The target is a DUF1508 domain-containing protein from Actinomadura.

Target sequence: MRFQRYRTSDGQISWRFLTANHRLVALSPQGFPDEEHAAAAIRVVQLNAASASMDFSSDRGGMWTWAMRLEQVVVAISAHPYGRRREADSAAGRFRLQAAEARLDPWVAGRGEQRPRRRPVVLDC

Starting minibinder: NEEERFRKEMKRFYKKAKKRIKKVKSKEARKLFEDFEDFYKFFSREFKKDPKDESDFVNDNIFKYDKLLFRAYRKKLERLLKKQ

Predicted starting complex, target first:
Amino acid sequence: MRFQRYRTSDGQISWRFLTANHRLVALSPQGFPDEEHAAAAIRVVQLNAASASMDFSSDRGGMWTWAMRLEQVVVAISAHPYGRRREADSAAGRFRLQAAEARLDPWVAGRGEQRPRRRPVVLDC
Amino acid sequence: NEEERFRKEMKRFYKKAKKRIKKVKSKEARKLFEDFEDFYKFFSREFKKDPKDESDFVNDNIFKYDKLLFRAYRKKLERLLKKQ
Repeated sequence: MRFQRYRTSDGQISWRFLTANHRLVALSPQGFPDEEHAAAAIRVVQLNAASASMDFSSDRGGMWTWAMRLEQVVVAISAHPYGRRREADSAAGRFRLQAAEARLDPWVAGRGEQRPRRRPVVLDC
Repeated sequence: NEEERFRKEMKRFYKKAKKRIKKVKSKEARKLFEDFEDFYKFFSREFKKDPKDESDFVNDNIFKYDKLLFRAYRKKLERLLKKQ
């Protein structure tokens, strides 16, 4: 289990949470201006996972997602929906335990050395 | 303003923790302090920057993350340093 940062098409840095088999479990709820801000956001999750609240939401199709919240801030979200609320609940519980112990992968070469002071404009999508 | 009060609060705690950590042999405490020190130095640099290159929404969320992160470091460091 590990956190990994990556650059999105809008130029921001996001993070994802992966199993050893490279399966996505969780995502950052937003992008960050650079890899250092993304690292700080990951540290918030690692240090506070045990005390965080879990919110569960369903869509019209009966699919369930979880979000990890600290006070009024969503700090992590499920990477994919689940067919049953109980499955989302179990996955959120596993993430809480795993996130506290997971490592942060080194920032991947090609994007982590130098950055302009300004970020690219976020595309409307 | 709230951001300046937060900065002063974190600086006060950093100075106190830095003095206390010198007399501690716990590997766990030293590692956590080094992690906090890296964050504090990063925060201090970012606090001085002109925020005009960021949206208000992005800046507000960053400050919320900074507060959450500092509170977590303070709680864990205070616990580890009390054991000394």

Every structure and binding change here is a computational prediction, not a measurement.

## Mutant 1: positions 61 and 72

The first mutant changed N to I at position 61 and A to G at position 72, both in the binder's third helix. N61 had hydrogen-bonded to target Q30, and A72 had rested on target L47. With these mutations applied, predicted binding was enhanced, and this became the incumbent.

I61 kept the Q30 contact without the hydrogen bond, G72 only grazed L47 and N48, and binder E54 and V58 gained contacts with target P33. The binder may have settled closer there, though neither mutation can be credited alone.

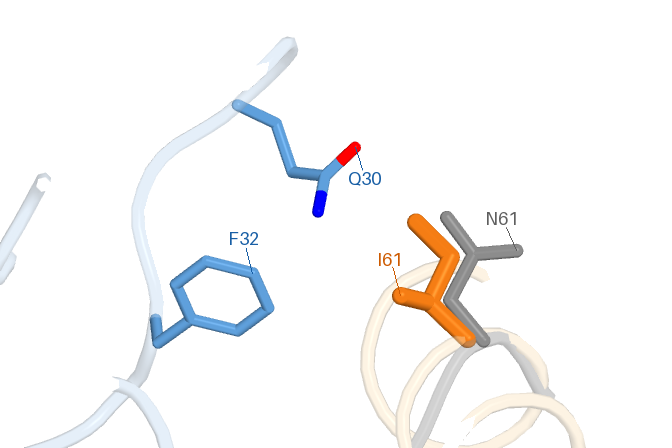
N to I at position 61 near Q30 and F32, with the old side chain gray, the new one orange and target residues blue. Here and below, any dashes link polar atoms that lie close in one sampled model; the text follows the consensus of the predictions, so the two can differ.

## Mutant 2: positions 42 and 65

Next came F to M at position 42 and Y to E at position 65. F42, in the second helix, had touched target E36 and H37. Y65, in the third, had nestled among target F32, A41, V44 and V75 and hydrogen-bonded to the V74 backbone. The pair probably left the binder holding on far less tightly.

No reliable pose emerged. Burying a charge in that hydrophobic pocket is a likely cause, though M42 may have contributed.

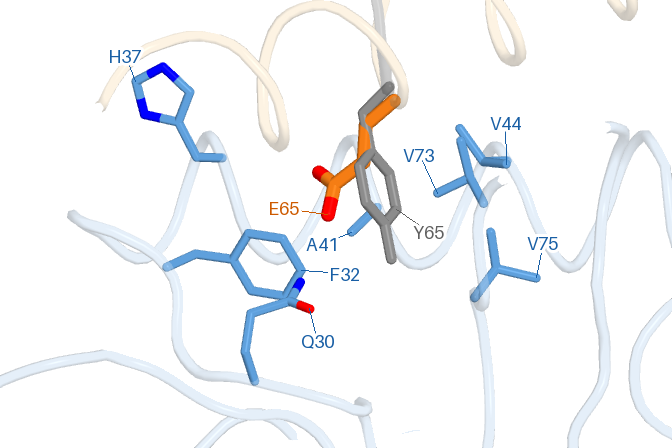
Y to E at position 65, overlaid on the earlier pose near F32, A41, V44 and V75.

## Mutant 3: positions 58 and 68

This mutant made V to I at position 58 and L to Y at position 68, both in the third helix. V58 had touched target P33, while L68 had sat against target V44, L70, E71 and V73. Carrying both, the binder formed a far weaker predicted interaction than the incumbent.

Its placement was uncertain. Tyrosine's long, rigid ring may not have fitted a site that suited leucine.

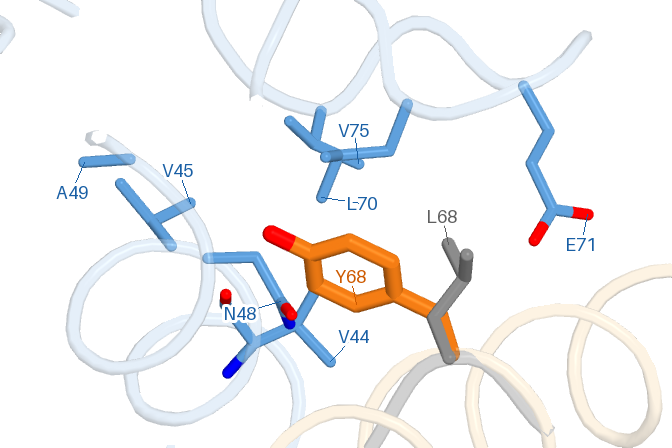
L to Y at position 68, overlaid on the earlier pose near V44, L70 and E71.

## Mutant 4: positions 48 and 65

K to L at position 48, a second-helix site with no steady target contact, accompanied Y to L at position 65, in the hydrophobic pocket. The computed call was far worse.

L48 remained uninvolved. L65 still touched target F32, A41 and V44 but lost V75 and the V74 hydrogen bond. Hydrophobicity alone seemed insufficient without tyrosine's reach and hydroxyl.

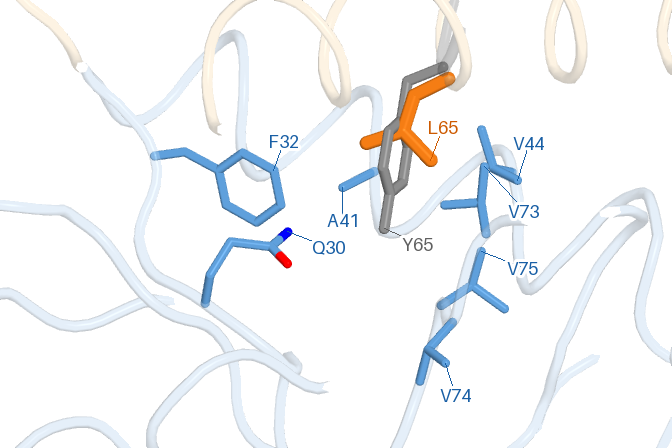
Y to L at position 65, with F32, A41, V44, V74 and V75.

## Mutant 5: positions 54 and 72

The mutations were E to R at position 54 and G to N at position 72. E54, in a loop, had touched target P33, and G72 had skimmed L47 and N48. With both applied, binding was presumably reduced.

N72 leaned on L47, but the pose shifted. Binder D35 and F39 gained packing with target R43, and F42 with A40. Meanwhile R54, V58 and I62 lost P33, and E46 lost H37. Either the charge reversal or the added bulk could have displaced the binder.

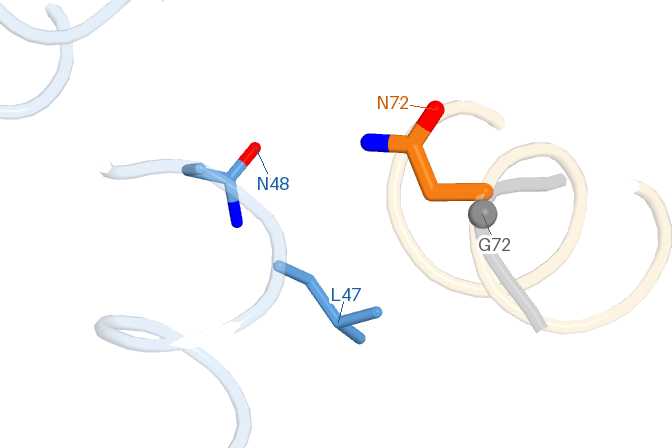
G to N at position 72 near L47 and N48, with the old binder overlaid on the new pose.

## Mutant 6: positions 3 and 76

Here E to K at position 3 joined K to H at position 76. E3, in the first helix, had no steady target contact, and K76, in the third, had lain against target L47. The pair probably left the binder gripping more tightly, and it became the incumbent.

H76 kept the L47 packing and added a hydrogen bond to its backbone. That is the likelier explanation, although K3, still out of contact, changed the binder's charge.

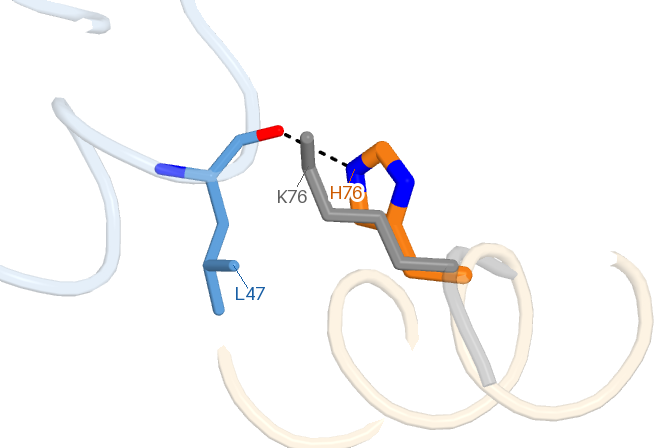
K to H at position 76, beside L47.

## Mutant 7: positions 66 and 75

The third helix took D to H at position 66 and K to R at position 75. D66 had no steady partner, and K75 had just brushed target S51. The modelled interaction roughly matched the incumbent's, and neither mutation was kept.

H66 grazed target H37, and R75 hydrogen-bonded to N48 and the L47 backbone, while binder V58 lost P33. Gains at one end of the helix may have offset the loss at the other.

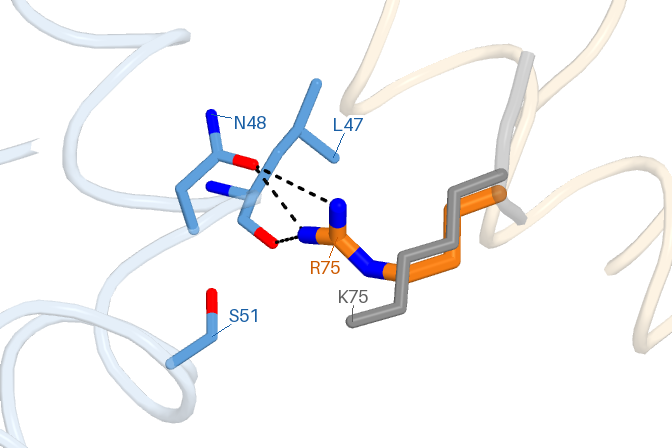
K to R at position 75, with L47, N48 and S51.

## Mutant 8: positions 69 and 73

In the same helix came L to F at position 69 and Y to R at position 73. L69 had covered target A40, R43 and V44, while Y73 had touched L47 and hydrogen-bonded to R43. The predicted verdict was far worse.

No dependable pose was found. Phenylalanine may have crowded the target helix, and arginine may have repelled target R43.

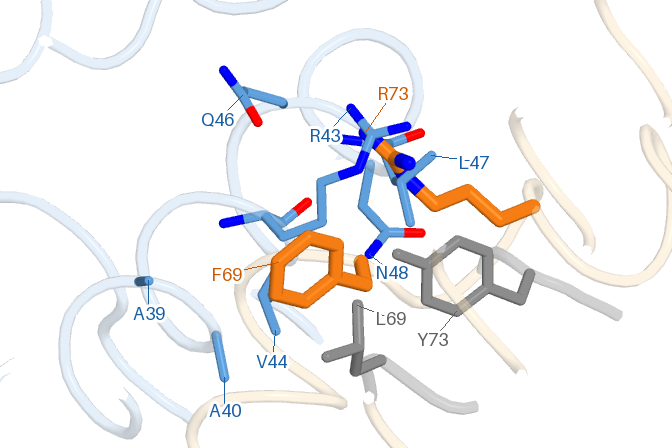
L to F at position 69 and Y to R at position 73, overlaid on the earlier pose near A40, R43, V44 and L47.

## Mutant 9: positions 65 and 71

This mutant combined Y to S at position 65 with R to G at position 71. Y65 had filled its pocket, now also touching target V73, and R71, further along the helix, had formed a salt bridge with target E71. With these applied, predicted binding was sharply reduced.

The pose was unresolved. Serine is probably too short to fill the pocket, and glycine both removes the salt bridge and tends to loosen helices.

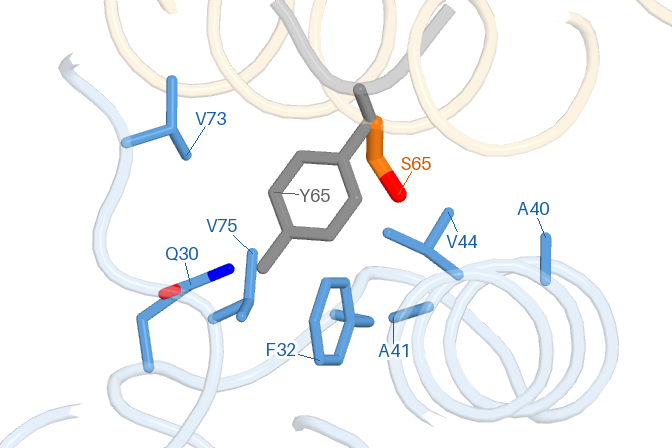
Y to S at position 65, with F32, A41, V44, V73 and V75.

## Mutant 10: positions 1 and 58

N to S at position 1, at the binder's tip and without steady target contact, came with V to I at position 58, against target P33. The binder probably held on about as tightly, and the incumbent stayed.

S1 found no partner, and I58 kept the P33 contact. This tolerance points to the tyrosine at position 68 as the trouble in mutant 3.

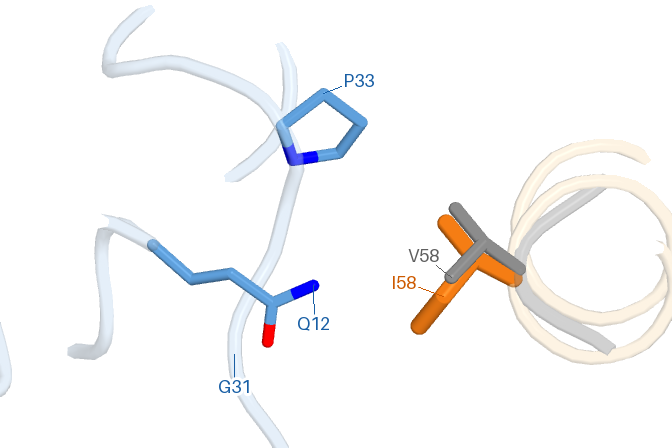
V to I at position 58, with Q12, G31 and P33.

## Mutant 11: positions 64 and 75

Next were K to L at position 64 and K to S at position 75, both in the third helix. K64 had lain on target V73, and K75 had brushed S51. The modelled interaction was weaker than the incumbent's.

L64 still touched V73, but S75 had no steady contact and binder L68 lost target E71. Removing these lysines may have weakened attraction to that acidic residue.

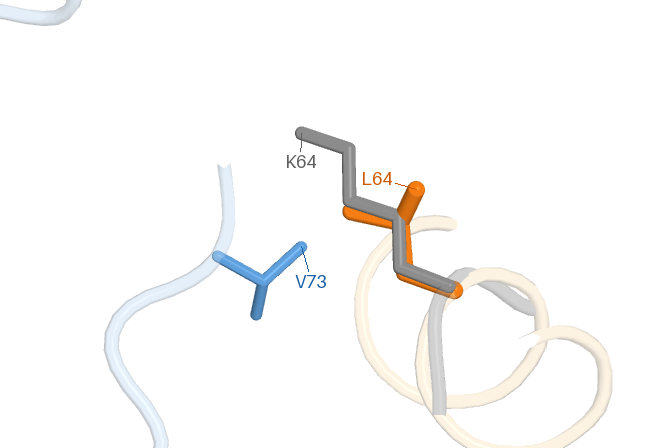
K to L at position 64, beside V73.

## Mutant 12: positions 65 and 69

Y to H at position 65 and L to M at position 69 altered helix neighbours that had both touched target V44. The computed call was far worse.

The binder could not be placed with confidence. Histidine is shorter and more polar than tyrosine, and methionine is more flexible than leucine, so either could have loosened the packing.

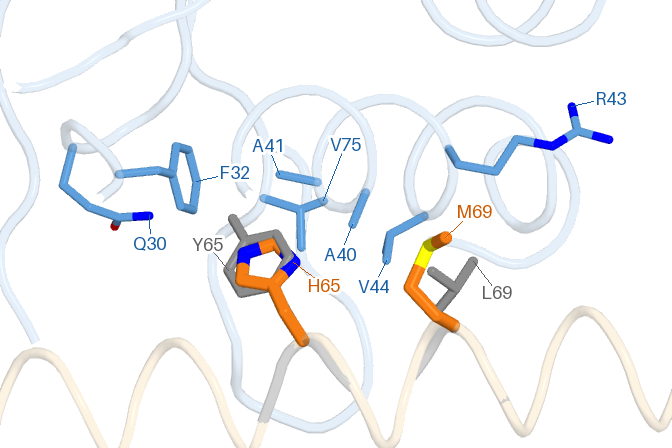
Y to H at position 65 and L to M at position 69, overlaid on the earlier pose near F32, A40, R43 and V44.

## Mutant 13: positions 54 and 68

This mutant made E to K at position 54, beside target P33, and L to R at position 68, against target V44, L70, E71 and V73. With both applied, binding was presumably much reduced.

No convincing pose resulted. Despite the nearby E71, this mostly hydrophobic site probably suited arginine poorly, and K54 may have added to the cost.

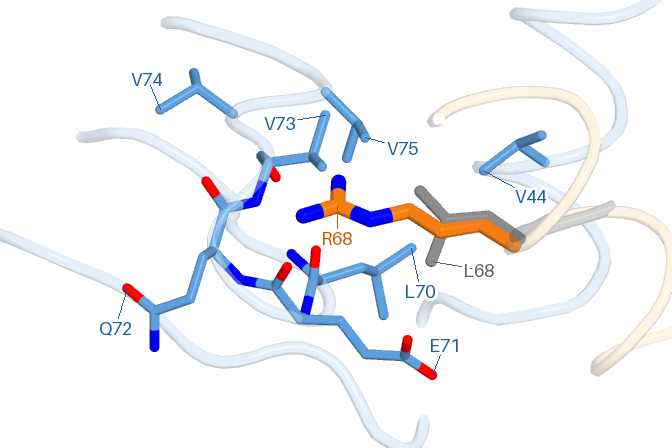
L to R at position 68, overlaid on the earlier pose near V44, L70, E71 and V73.

## Mutant 14: positions 68 and 69

L to Q at position 68 and L to R at position 69 replaced the leucines flanking target V44. They probably left the binder attached far less tightly.

The pose was again unreliable. Polar side chains would cover V44 poorly, and R69 would bring a like charge toward target R43.

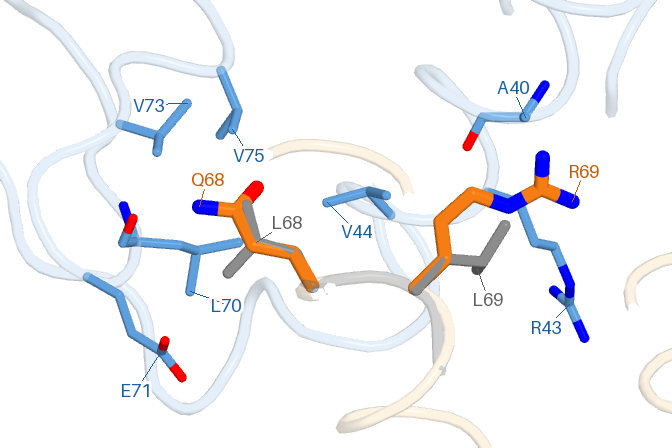
L to Q at position 68 and L to R at position 69, overlaid on the earlier pose near R43, V44 and L70.

## Mutant 15: positions 54 and 73

E to L at position 54 accompanied Y to F at position 73. E54 had touched target P33, and Y73 had contacted R43 and L47. The predicted interaction was far weaker than the incumbent's.

There was no trustworthy pose. Phenylalanine lacks the hydroxyl for bonding to R43, and leucine removes a negative charge. Either may have mattered, but the contacts hardly explain so large a drop.

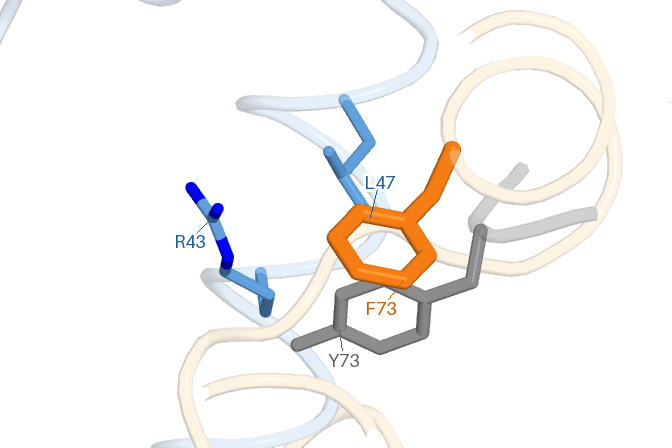
Y to F at position 73, overlaid on the earlier pose near R43 and L47.

## Mutant 16: positions 45 and 46

The second helix took R to F at position 45 and E to D at position 46. R45 had grazed target E36, and E46 had touched H37. The predicted call was worse.

The pose shifted, neither new residue made steady contact, and binder F42 lost H37. Aspartate may have been too short, while phenylalanine offered E36 no complementary charge.

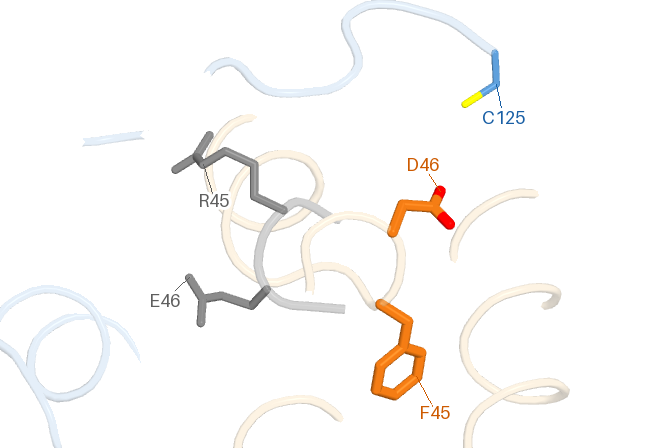
R to F at position 45 and E to D at position 46, with the old binder overlaid on the new pose and target C125 drawn.

## What the predictions favor

The best design was mutant 6, carrying E to K at position 3, N to I at position 61, A to G at position 72 and K to H at position 76. It had a confident modelled interface and was predicted to bind far better than the start.

Final sequence: NEKERFRKEMKRFYKKAKKRIKKVKSKEARKLFEDFEDFYKFFSREFKKDPKDESDFVNDIIFKYDKLLFRGYRKHLERLLKKQ

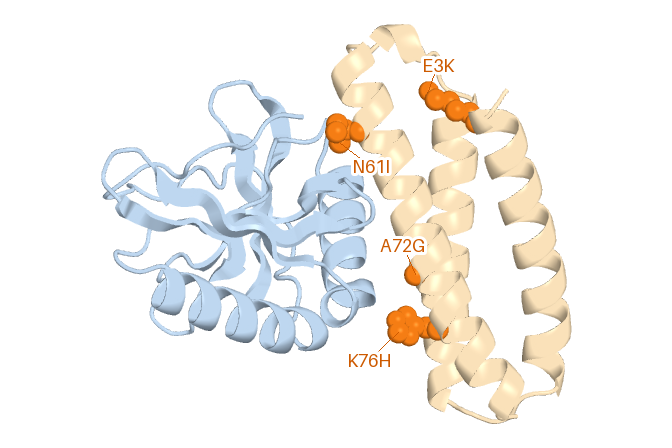
The final complex, with the target pale blue, the binder pale orange and side chains that differ from the start as orange spheres.

The predictions favor a third helix with Y65 filling the pocket around target F32, A41, V44 and V75 and bonding to the V74 backbone, backed by leucines at 68 and 69. Every mutant altering these positions fared far worse, although each carried two mutations.

Around that core, they favor I61 against target Q30, glycine at 72, tyrosine at 73 bonding to R43, and histidine at 76 reaching the L47 backbone. Either valine or isoleucine at 58 suits target P33. The best model also retained binder D35 and R71 paired with target R43 and E71, and binder F42, E46 and I62 against target H37.

They argue against shortening position 65, putting bulky or polar residues at 68 and 69, and, more tentatively, giving up E54 or the lysines at 64 and 75 together.